# Substitutions in a minibinder against a Pedobacter DUF4304 protein

The binder covered an exposed strand of its target, a DUF4304 domain-containing protein from Pedobacter, together with neighbouring sheet residues and a loop tryptophan. All structures and outcomes here were computed, and none was tested experimentally.

Target sequence: MSSRDIFLAACNQINDGLAEFGFKASQKGACLKKISADKDLTFEISFQSSTLNSNGYVKLLAHIQITSKRLKKWLKVQTNDVYSNDMIYANQLGYISPSQEWKSWNVFGISQEKTIAEVVNTLKAYAIPIFNLFEDINEAIQFLMTNGTKFNRYTAPSLTPLAFMLCMASKEQAQQFFDNYLMNAPGKKQLLNLYKELEAGKTVDLMHAEFVDAFAIKLAFMQGLKIKERP

Starting binder, 89 residues: MKIDEFVERLKKVLGKDYSLEAFENEDTVFFYVMDKKSGAMVMFSKKKDKDIDERSIDIDDPMKIISLYVDEEIKDKVKKLYDKVLKES

Computed backbone of the complex, before any changes:
């Protein structure tokens, strides 16, 4: 049995453990997708195999993602077709769970059943509740404006859903999400410096990313969100 | 270049301060570079070269950097390290 066969078998066993949640499998079990009731959102769990697998181990990496057709269309309009990303939120499973770090699992050998159960339980406990929150868009908006991306005590703050808030929420709600993020953001100085440069007349270049959240700052500026400078 | 060879060359250039792992799906290889000190990570991906060997990549094609898990500071370092791999190939 090849490392690929072991990996795909593990993916399908994980899929079986999640059967109650209504995902449809693709990529021979390595990708699980579920569509929201209004058909706009896609909830995805995807698995990747290490390229360095051996007789002693087969590493499996798990990611989650939430995307929106409406967000994709909205971003294309707002950026004159320059940008068409559909992502509301994405993360690696370890970063949303108690480990709070990059995490993969060895799905080979005598411990395989226990390891698969751990992946399933981690997905059930930490990924599924995030997906369920977004099933009700108004609830998701209220949560994000109040808590940011602190979906549980392990998740880090992220600016990634700002485009979703600008697209789906009121400007006041998006402003509150933005303000709350900036209050305690690591790298706050970098974010604020870019925003001030844009206010001073710097050309908005959506194809250039000065840093991870540069696009979000540019979008915030284009959409008329405000910042307050405080010592 | 074979994926294993590329990984070995990039590990050599990265040195002890970074870790590198490579993961794949059907058509893409994903390279995850982590700064061991900070835990910051950058990911870049490359399409598999199915015309030659599905275990190969064309290192001359531009890398696609995806910043979902990353500290921005290491993005420039990874680009410079990748350029060094190109010159040594």
């Amino acid at each position: 049995m090849s490392s690929r066969d072991i990996f795909l078998a593990a993916c399908n066993q994980i899929n079986d453990g999640l059967a109650e949640f209504g995902f449809k499998a693709s990529q021979k079990g390595a990708c699980l997708k579920k569509i929201s009731a209004d058909k706009d959102l896609t909830f995805e769990i995807s698995f990747q195999s290490s390229t360095l697998n051996s007789n002693g181990y087969v590493k499996l990496l798990a990611h989650i993602q939430i995307t929106s057709k409406r967000l994709k269309k909205w971003l294309k309009v707002q950026t004159n077709d320059v940008y068409s990303n559909d992502m509301i939120y994405a993360n690696q499973l370890g970063y949303i769970s108690p480990s709070q770090e990059w995490k993969s699992w060895n799905v080979f050998g005598i411990s395989q059943e226990k390891t698969i159960a751990e992946v399933v339980n981690t997905l059930k406990a930490y990924a599924i509740p995030i997906f369920n929150l977004f099933e009700d868009i108004n609830e998701a908006i209220q949560f994000l404006m109040t808590n940011g991306t602190k979906f549980n005590r392990y998740t880090a703050p992220s600016l990634t859903p700002l485009a979703f808030m600008l697209c789906m929420a009121s400007k006041e709600q998006a402003q509150q999400f933005f303000d709350n993020y900036l209050m305690n953001a690591p790298g706050k100085k970098q974010l604020l410096n870019l925003y001030k440069e844009l206010e001073a007349g710097k050309t908005v270049d959506l194809m250039h990313a000065e840093f991870v959240d540069a696009f979000a700052i540019k979008l915030a500026f284009m959409q008329g969100l405000k910042i307050k400078e405080r010592p | 270049m074979k994926i294993d060879e590329f990984v070995e060359r990039l590990k050599k250039v990265l040195g002890k301060d970074y870790s590198l792992e490579a993961f794949e799906n059907e058509d893409t290889v994903f390279f995850y570079v982590m700064d061991k000190k900070s835990g910051a990570m950058v990911m870049f991906s490359k399409k598999k070269d199915k015309d030659i060997d599905e275990r190969s990549i064309d290192i001359d094609d531009p890398m696609k950097i995806i910043s979902l898990y990353v500290d921005e500071e290491i993005k420039d370092k990874v680009k410079k390290l990748y350029d060094k791999v190109l010159k040594e190939s």

Initially, the backbone of binder Ala22 and Glu24 paired with target Thr51 and Ser49. Binder Phe23 and Tyr32 lay against the target's sheet, while Glu21 formed a salt bridge with target Lys59. Each variant was compared with the baseline, the best design up to that point. Substitutions always refer to the binder.

## 1. M63N, E72Q, E73K

Loop residue Met63 and second-helix Glu73 had no steady target contact, while Glu72 grazed target Ala209 and Glu210. The variant ranked higher and became the baseline. Asn63 packed against target Tyr83 and hydrogen-bonded to the Ser84 backbone. That bond may have helped, as may reduced negative charge near Glu210.

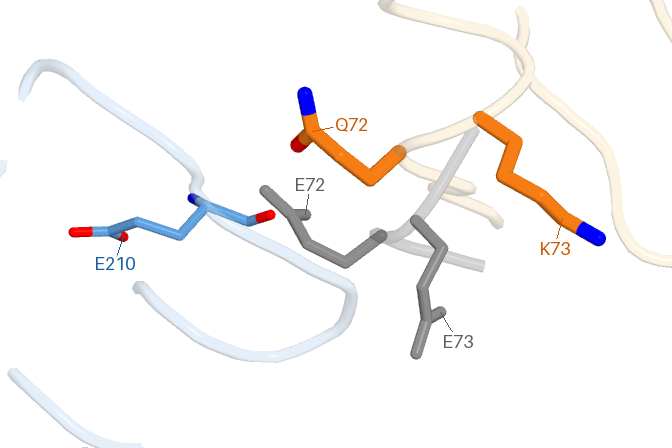
E72Q and E73K near target Glu210, with the old binder overlaid on the new pose (old side chains gray, new orange, target blue). Only one of the repeated predictions is pictured each time, with dashes for its possible hydrogen bonds; some don't hold up in repeat predictions, and the text doesn't count them.

## 2. E21Q, E24A, N63H

Glu21 had bonded to target Lys59 and Trp102, Glu24 had paired with Ser49, and Asn63 had held Tyr83 and Ser84. This combination ranked far lower, with no reliable placement. Neutral glutamine cannot form a salt bridge, which was one plausible cost.

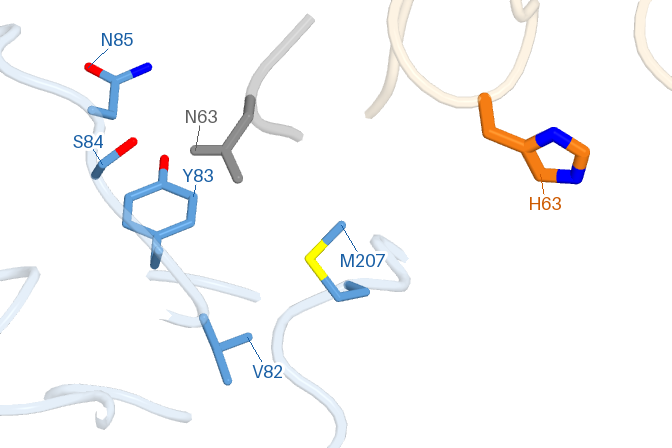
N63H overlaid on the earlier pose, near target Tyr83, Ser84 and Asn85.

## 3. E21R, F23Y, M34Q

Glu21 had faced target Lys59, Phe23 had covered Gln48 to Ser50 and Leu61, and Met34 had touched Trp102. The ranking fell steeply, and the binding mode became uncertain. Arginine probably repelled Lys59, although the other substitutions could have contributed.

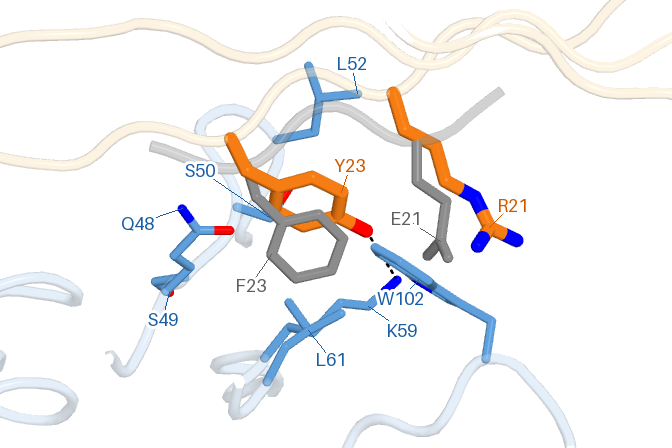
F23Y and E21R beside target Lys59, Leu61 and Trp102.

## 4. V29I, D60N, I66Y

Val29 and Asp60 had only brushed target Thr51 and Met207, respectively, and loop residue Ile66 had rested on Met87. The variant ranked about level and was not kept. Both light contacts persisted, but Tyr66 found no steady partner, suggesting that the Met87 contact was dispensable.

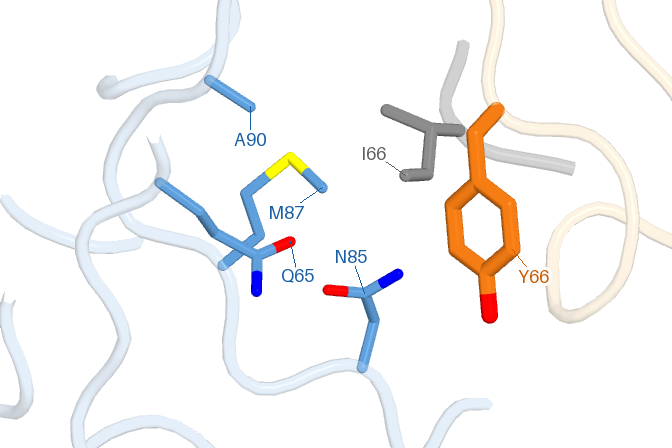
I66Y near target Asn85, Met87 and Ala90.

## 5. I3V, S56T

In the baseline, neither first-helix Ile3 nor loop residue Ser56 touched the target consistently. The pair ranked higher and was carried forward. Val3 packed against target Thr51, perhaps fitting better beside the paired strands, while Thr56 made no lasting contact.

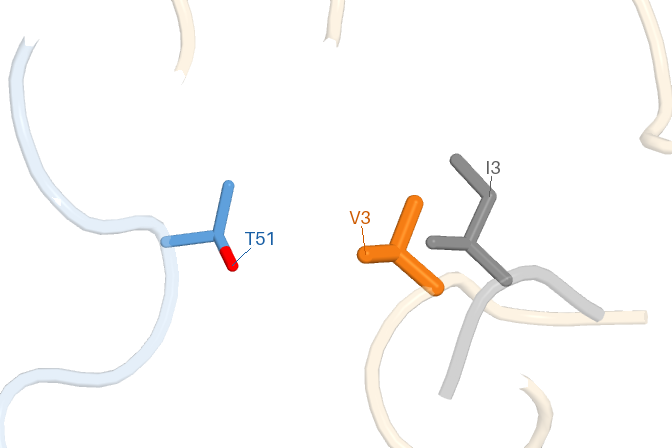
I3V beside target Thr51.

## 6. F23Y, D83E

Phe23 had lain across target Gln48 to Ser50, Lys59 and Leu61, whereas Asp83 had no steady partner. The ranking was essentially unchanged, so the baseline stayed. Tyr23 preserved the packing and added a hydrogen bond to target Ser104, but the Glu21 salt bridge disappeared, possibly offsetting the gain.

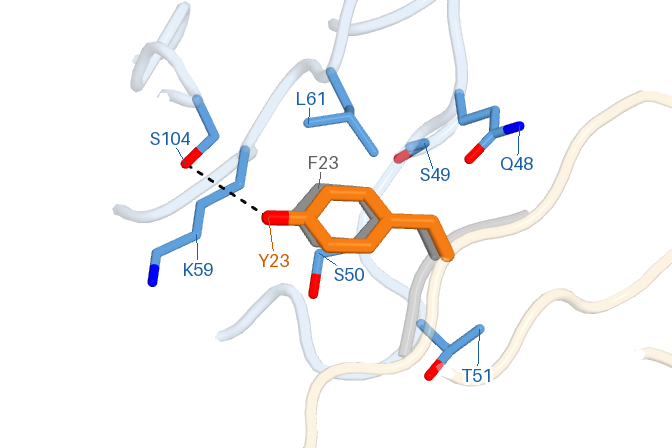
F23Y among target Lys59, Leu61 and Ser104.

## 7. E26T, Q72N

Glu26 had leaned on target Gln27, and Gln72 on Glu210 and Phe211. This variant ranked about the same and was set aside. Thr26 hydrogen-bonded to Gln27, and Asn72 to target Gln190 and the Val212 backbone. Such peripheral bonds may do little more than replace bonds to water.

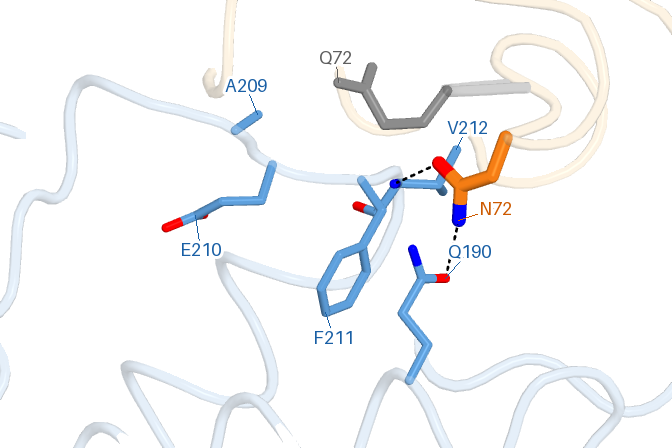
Q72N near target Gln190, Phe211 and Val212.

## 8. F23Y, M43A, I74L

Phe23 had occupied its patch around target Leu61, while third-strand Met43 and second-helix Ile74 lacked steady contacts. The result ranked far higher and became the baseline.

Tyr23 again reached target Ser104, this time with the salt bridge intact. Binder Ile65 gained packing on target His63, and Val70 on Phe211, although Tyr32 lost its bond to His63. Because F23Y had brought no gain in variant 6, M43A and I74L may have helped by repacking the binder and repositioning its loop.

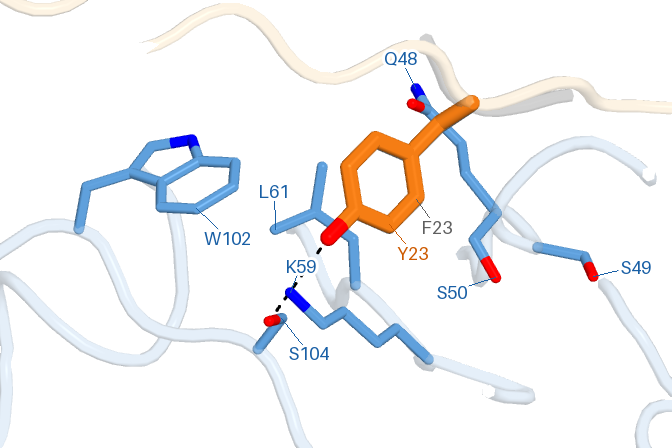
F23Y with target Gln48, Leu61, Trp102 and Ser104.

## 9. Y23W, Y69F

Tyr23 had hydrogen-bonded to target Ser104, and loop residue Tyr69 to target His63 while also touching Trp102. Replacing both ranked far lower. Trp23 still packed but lost the bond, Phe69 disengaged, and the Lys59 salt bridge vanished. The missing hydroxyls or tryptophan's bulk could have been responsible.

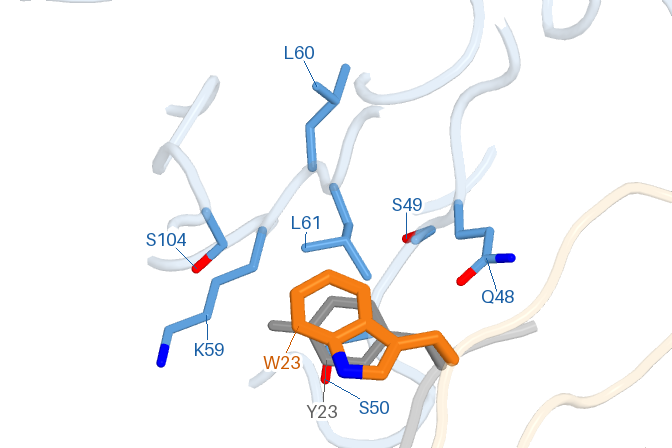
Y23W near target Lys59, Leu61 and Ser104.

## 10. E21K, A22V, Y32A

Glu21 had paired with target Lys59 and Ala22 with Thr51, while second-strand Tyr32 had bonded to Gln48 and covered Leu61 and Trp102. The variant ranked much lower, without a dependable pose. Like charges facing each other and the loss of a central ring were both likely liabilities.

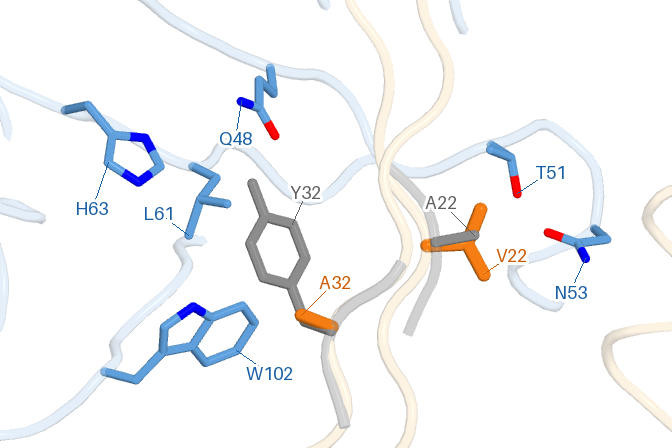
Y32A and A22V overlaid on the earlier pose, near target Gln48, Thr51 and Trp102.

## 11. E24S, D60W, N63Q

Glu24 had contacted target Ser49 and Thr51, Asp60 had skimmed Met207, and Asn63 had engaged Tyr83 and the Asn85 backbone. A large drop in rank followed. Ser24 kept the strand pairing but lost Thr51, and Trp60 and Gln63 made only glancing contacts. The larger side chains may have unsettled the loop, since Ile65, Tyr69 and Val70 also lost interactions.

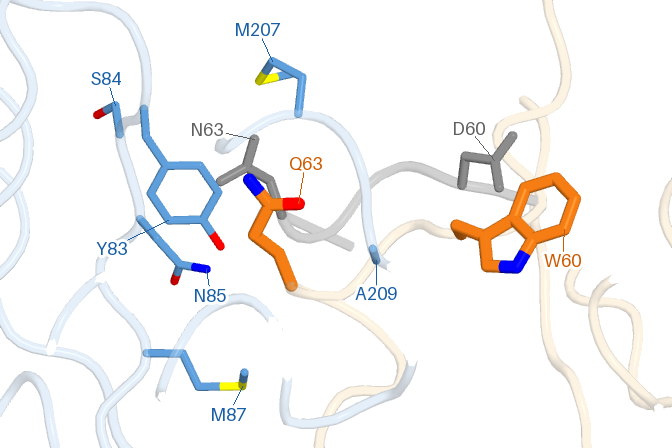
N63Q and D60W near target Tyr83, Asn85 and Met207.

## 12. V7Q, Y32S, Q72K

Val7 had no steady target contact, Tyr32 had spanned target Gln48, Leu61 and Trp102, and Gln72 had grazed Ala209 and Glu210. These changes ranked far lower and left the placement unresolved. As in variant 10, shrinking Tyr32 plausibly left a gap, though neither variant isolated it.

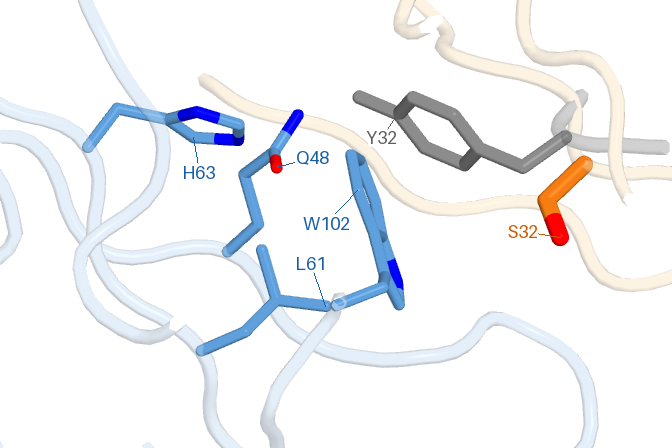
Y32S facing target Gln48, Leu61 and Trp102.

## 13. A22R, E24L, M41L

Ala22 and Glu24 had formed the strand pairing, and Met41 had touched target Trp102. The design ranked well below the baseline, and no trustworthy pose emerged. Backbone bonds need no particular side chain, but arginine may have crowded target Thr51.

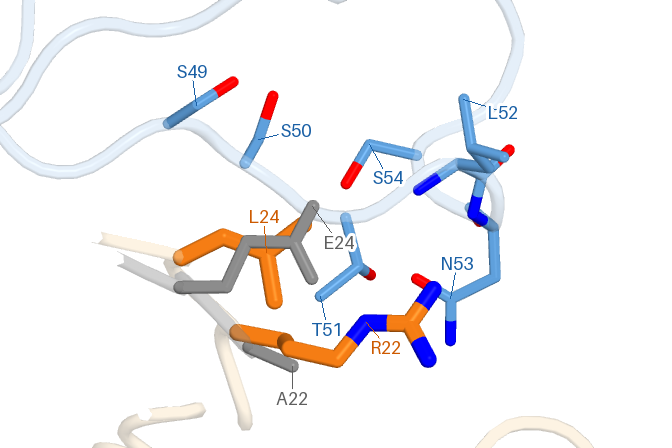
A22R and E24L overlaid on the earlier pose, along target Ser49 to Ser54.

## 14. M41F, N63E, V70M

Met41 had rested on target Trp102, Asn63 on Tyr83 and Asn85, and Val70 on Phe211 and Val212. Together the substitutions ranked far lower. The binder shifted, Phe41 and Glu63 lost contact, and Met70 only brushed Val212. These sites may have been unable to accommodate larger groups.

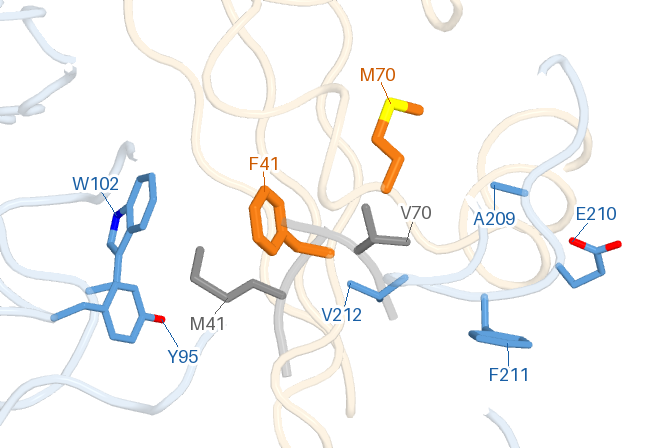
V70M and M41F near target Trp102, Phe211 and Val212.

## 15. D4E, Y23H, E24F

Asp4 had no steady partner, Tyr23 had bonded to target Ser104, and Glu24 had paired with Ser49. The variant ranked far below the baseline, its position uncertain. Smaller, more polar histidine may have covered the Leu61 patch poorly, and Phe24 may have disturbed the strand edge.

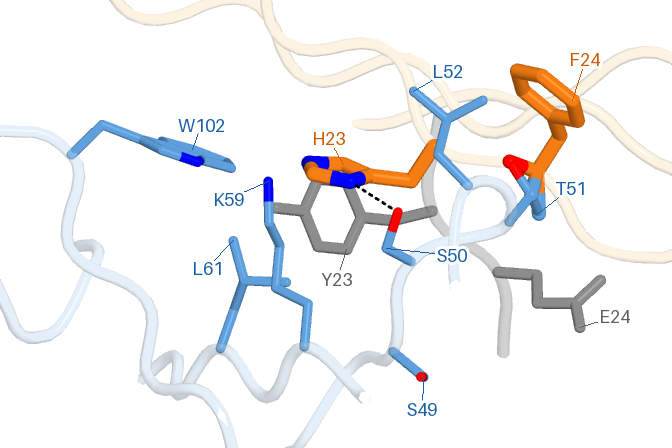
Y23H and E24F near target Ser49, Thr51 and Leu61.

## 16. M34L, N63M, L68Y

Met34 had packed against target Trp102, Asn63 against Tyr83 and Asn85, and Leu68 against Ala90. This set ranked much lower. The pose moved, Leu34 and Met63 lost contact, and Tyr68 settled on target Asn91. Binder Tyr69 also let go of His63 and Trp102, suggesting that the loop's contacts were interdependent.

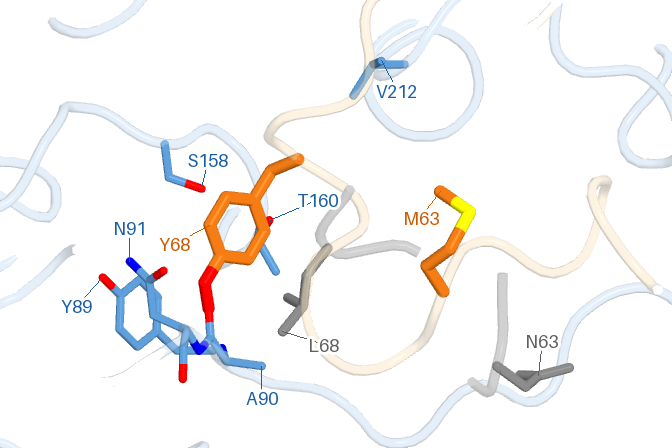
L68Y and N63M near target Ala90 and Asn91, with the old binder overlaid on the new pose.

## What the target favored

Variant 8 was the best design and ranked far higher than the start, with a confidently predicted interface. It carried I3V, F23Y, M43A, S56T, M63N, E72Q, E73K and I74L.

Final binder: MKVDEFVERLKKVLGKDYSLEAYENEDTVFFYVMDKKSGAMVAFSKKKDKDIDERTIDIDDPNKIISLYVDQKLKDKVKKLYDKVLKES

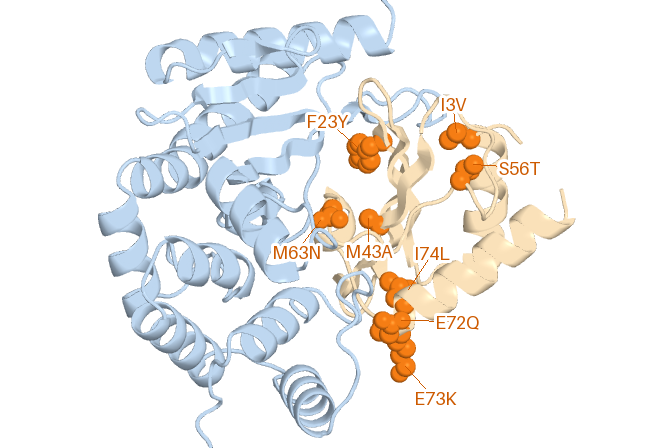
The final complex, with the target pale blue, the binder pale orange and substituted side chains as orange spheres.

The predictions favored a strand paired with target Ser49 and Thr51, carrying acidic Glu21 opposite Lys59, small Ala22, Tyr23 reaching Ser104, and Glu24. Beside it, they favored aromatic Tyr32 over target Leu61 and flexible Met34 and Met41 against Trp102. In the binder's loop, the preferred residues were short, polar Asn63 at the target's Asn85 backbone, Tyr69 bonded to target His63, and compact Val70 against Phe211.

Since substitutions came in groups, these preferences remain inferences. The predictions argued against removing the negative charge at 21, shrinking 32, placing tryptophan or histidine at 23, and enlarging 22, 63 or 70.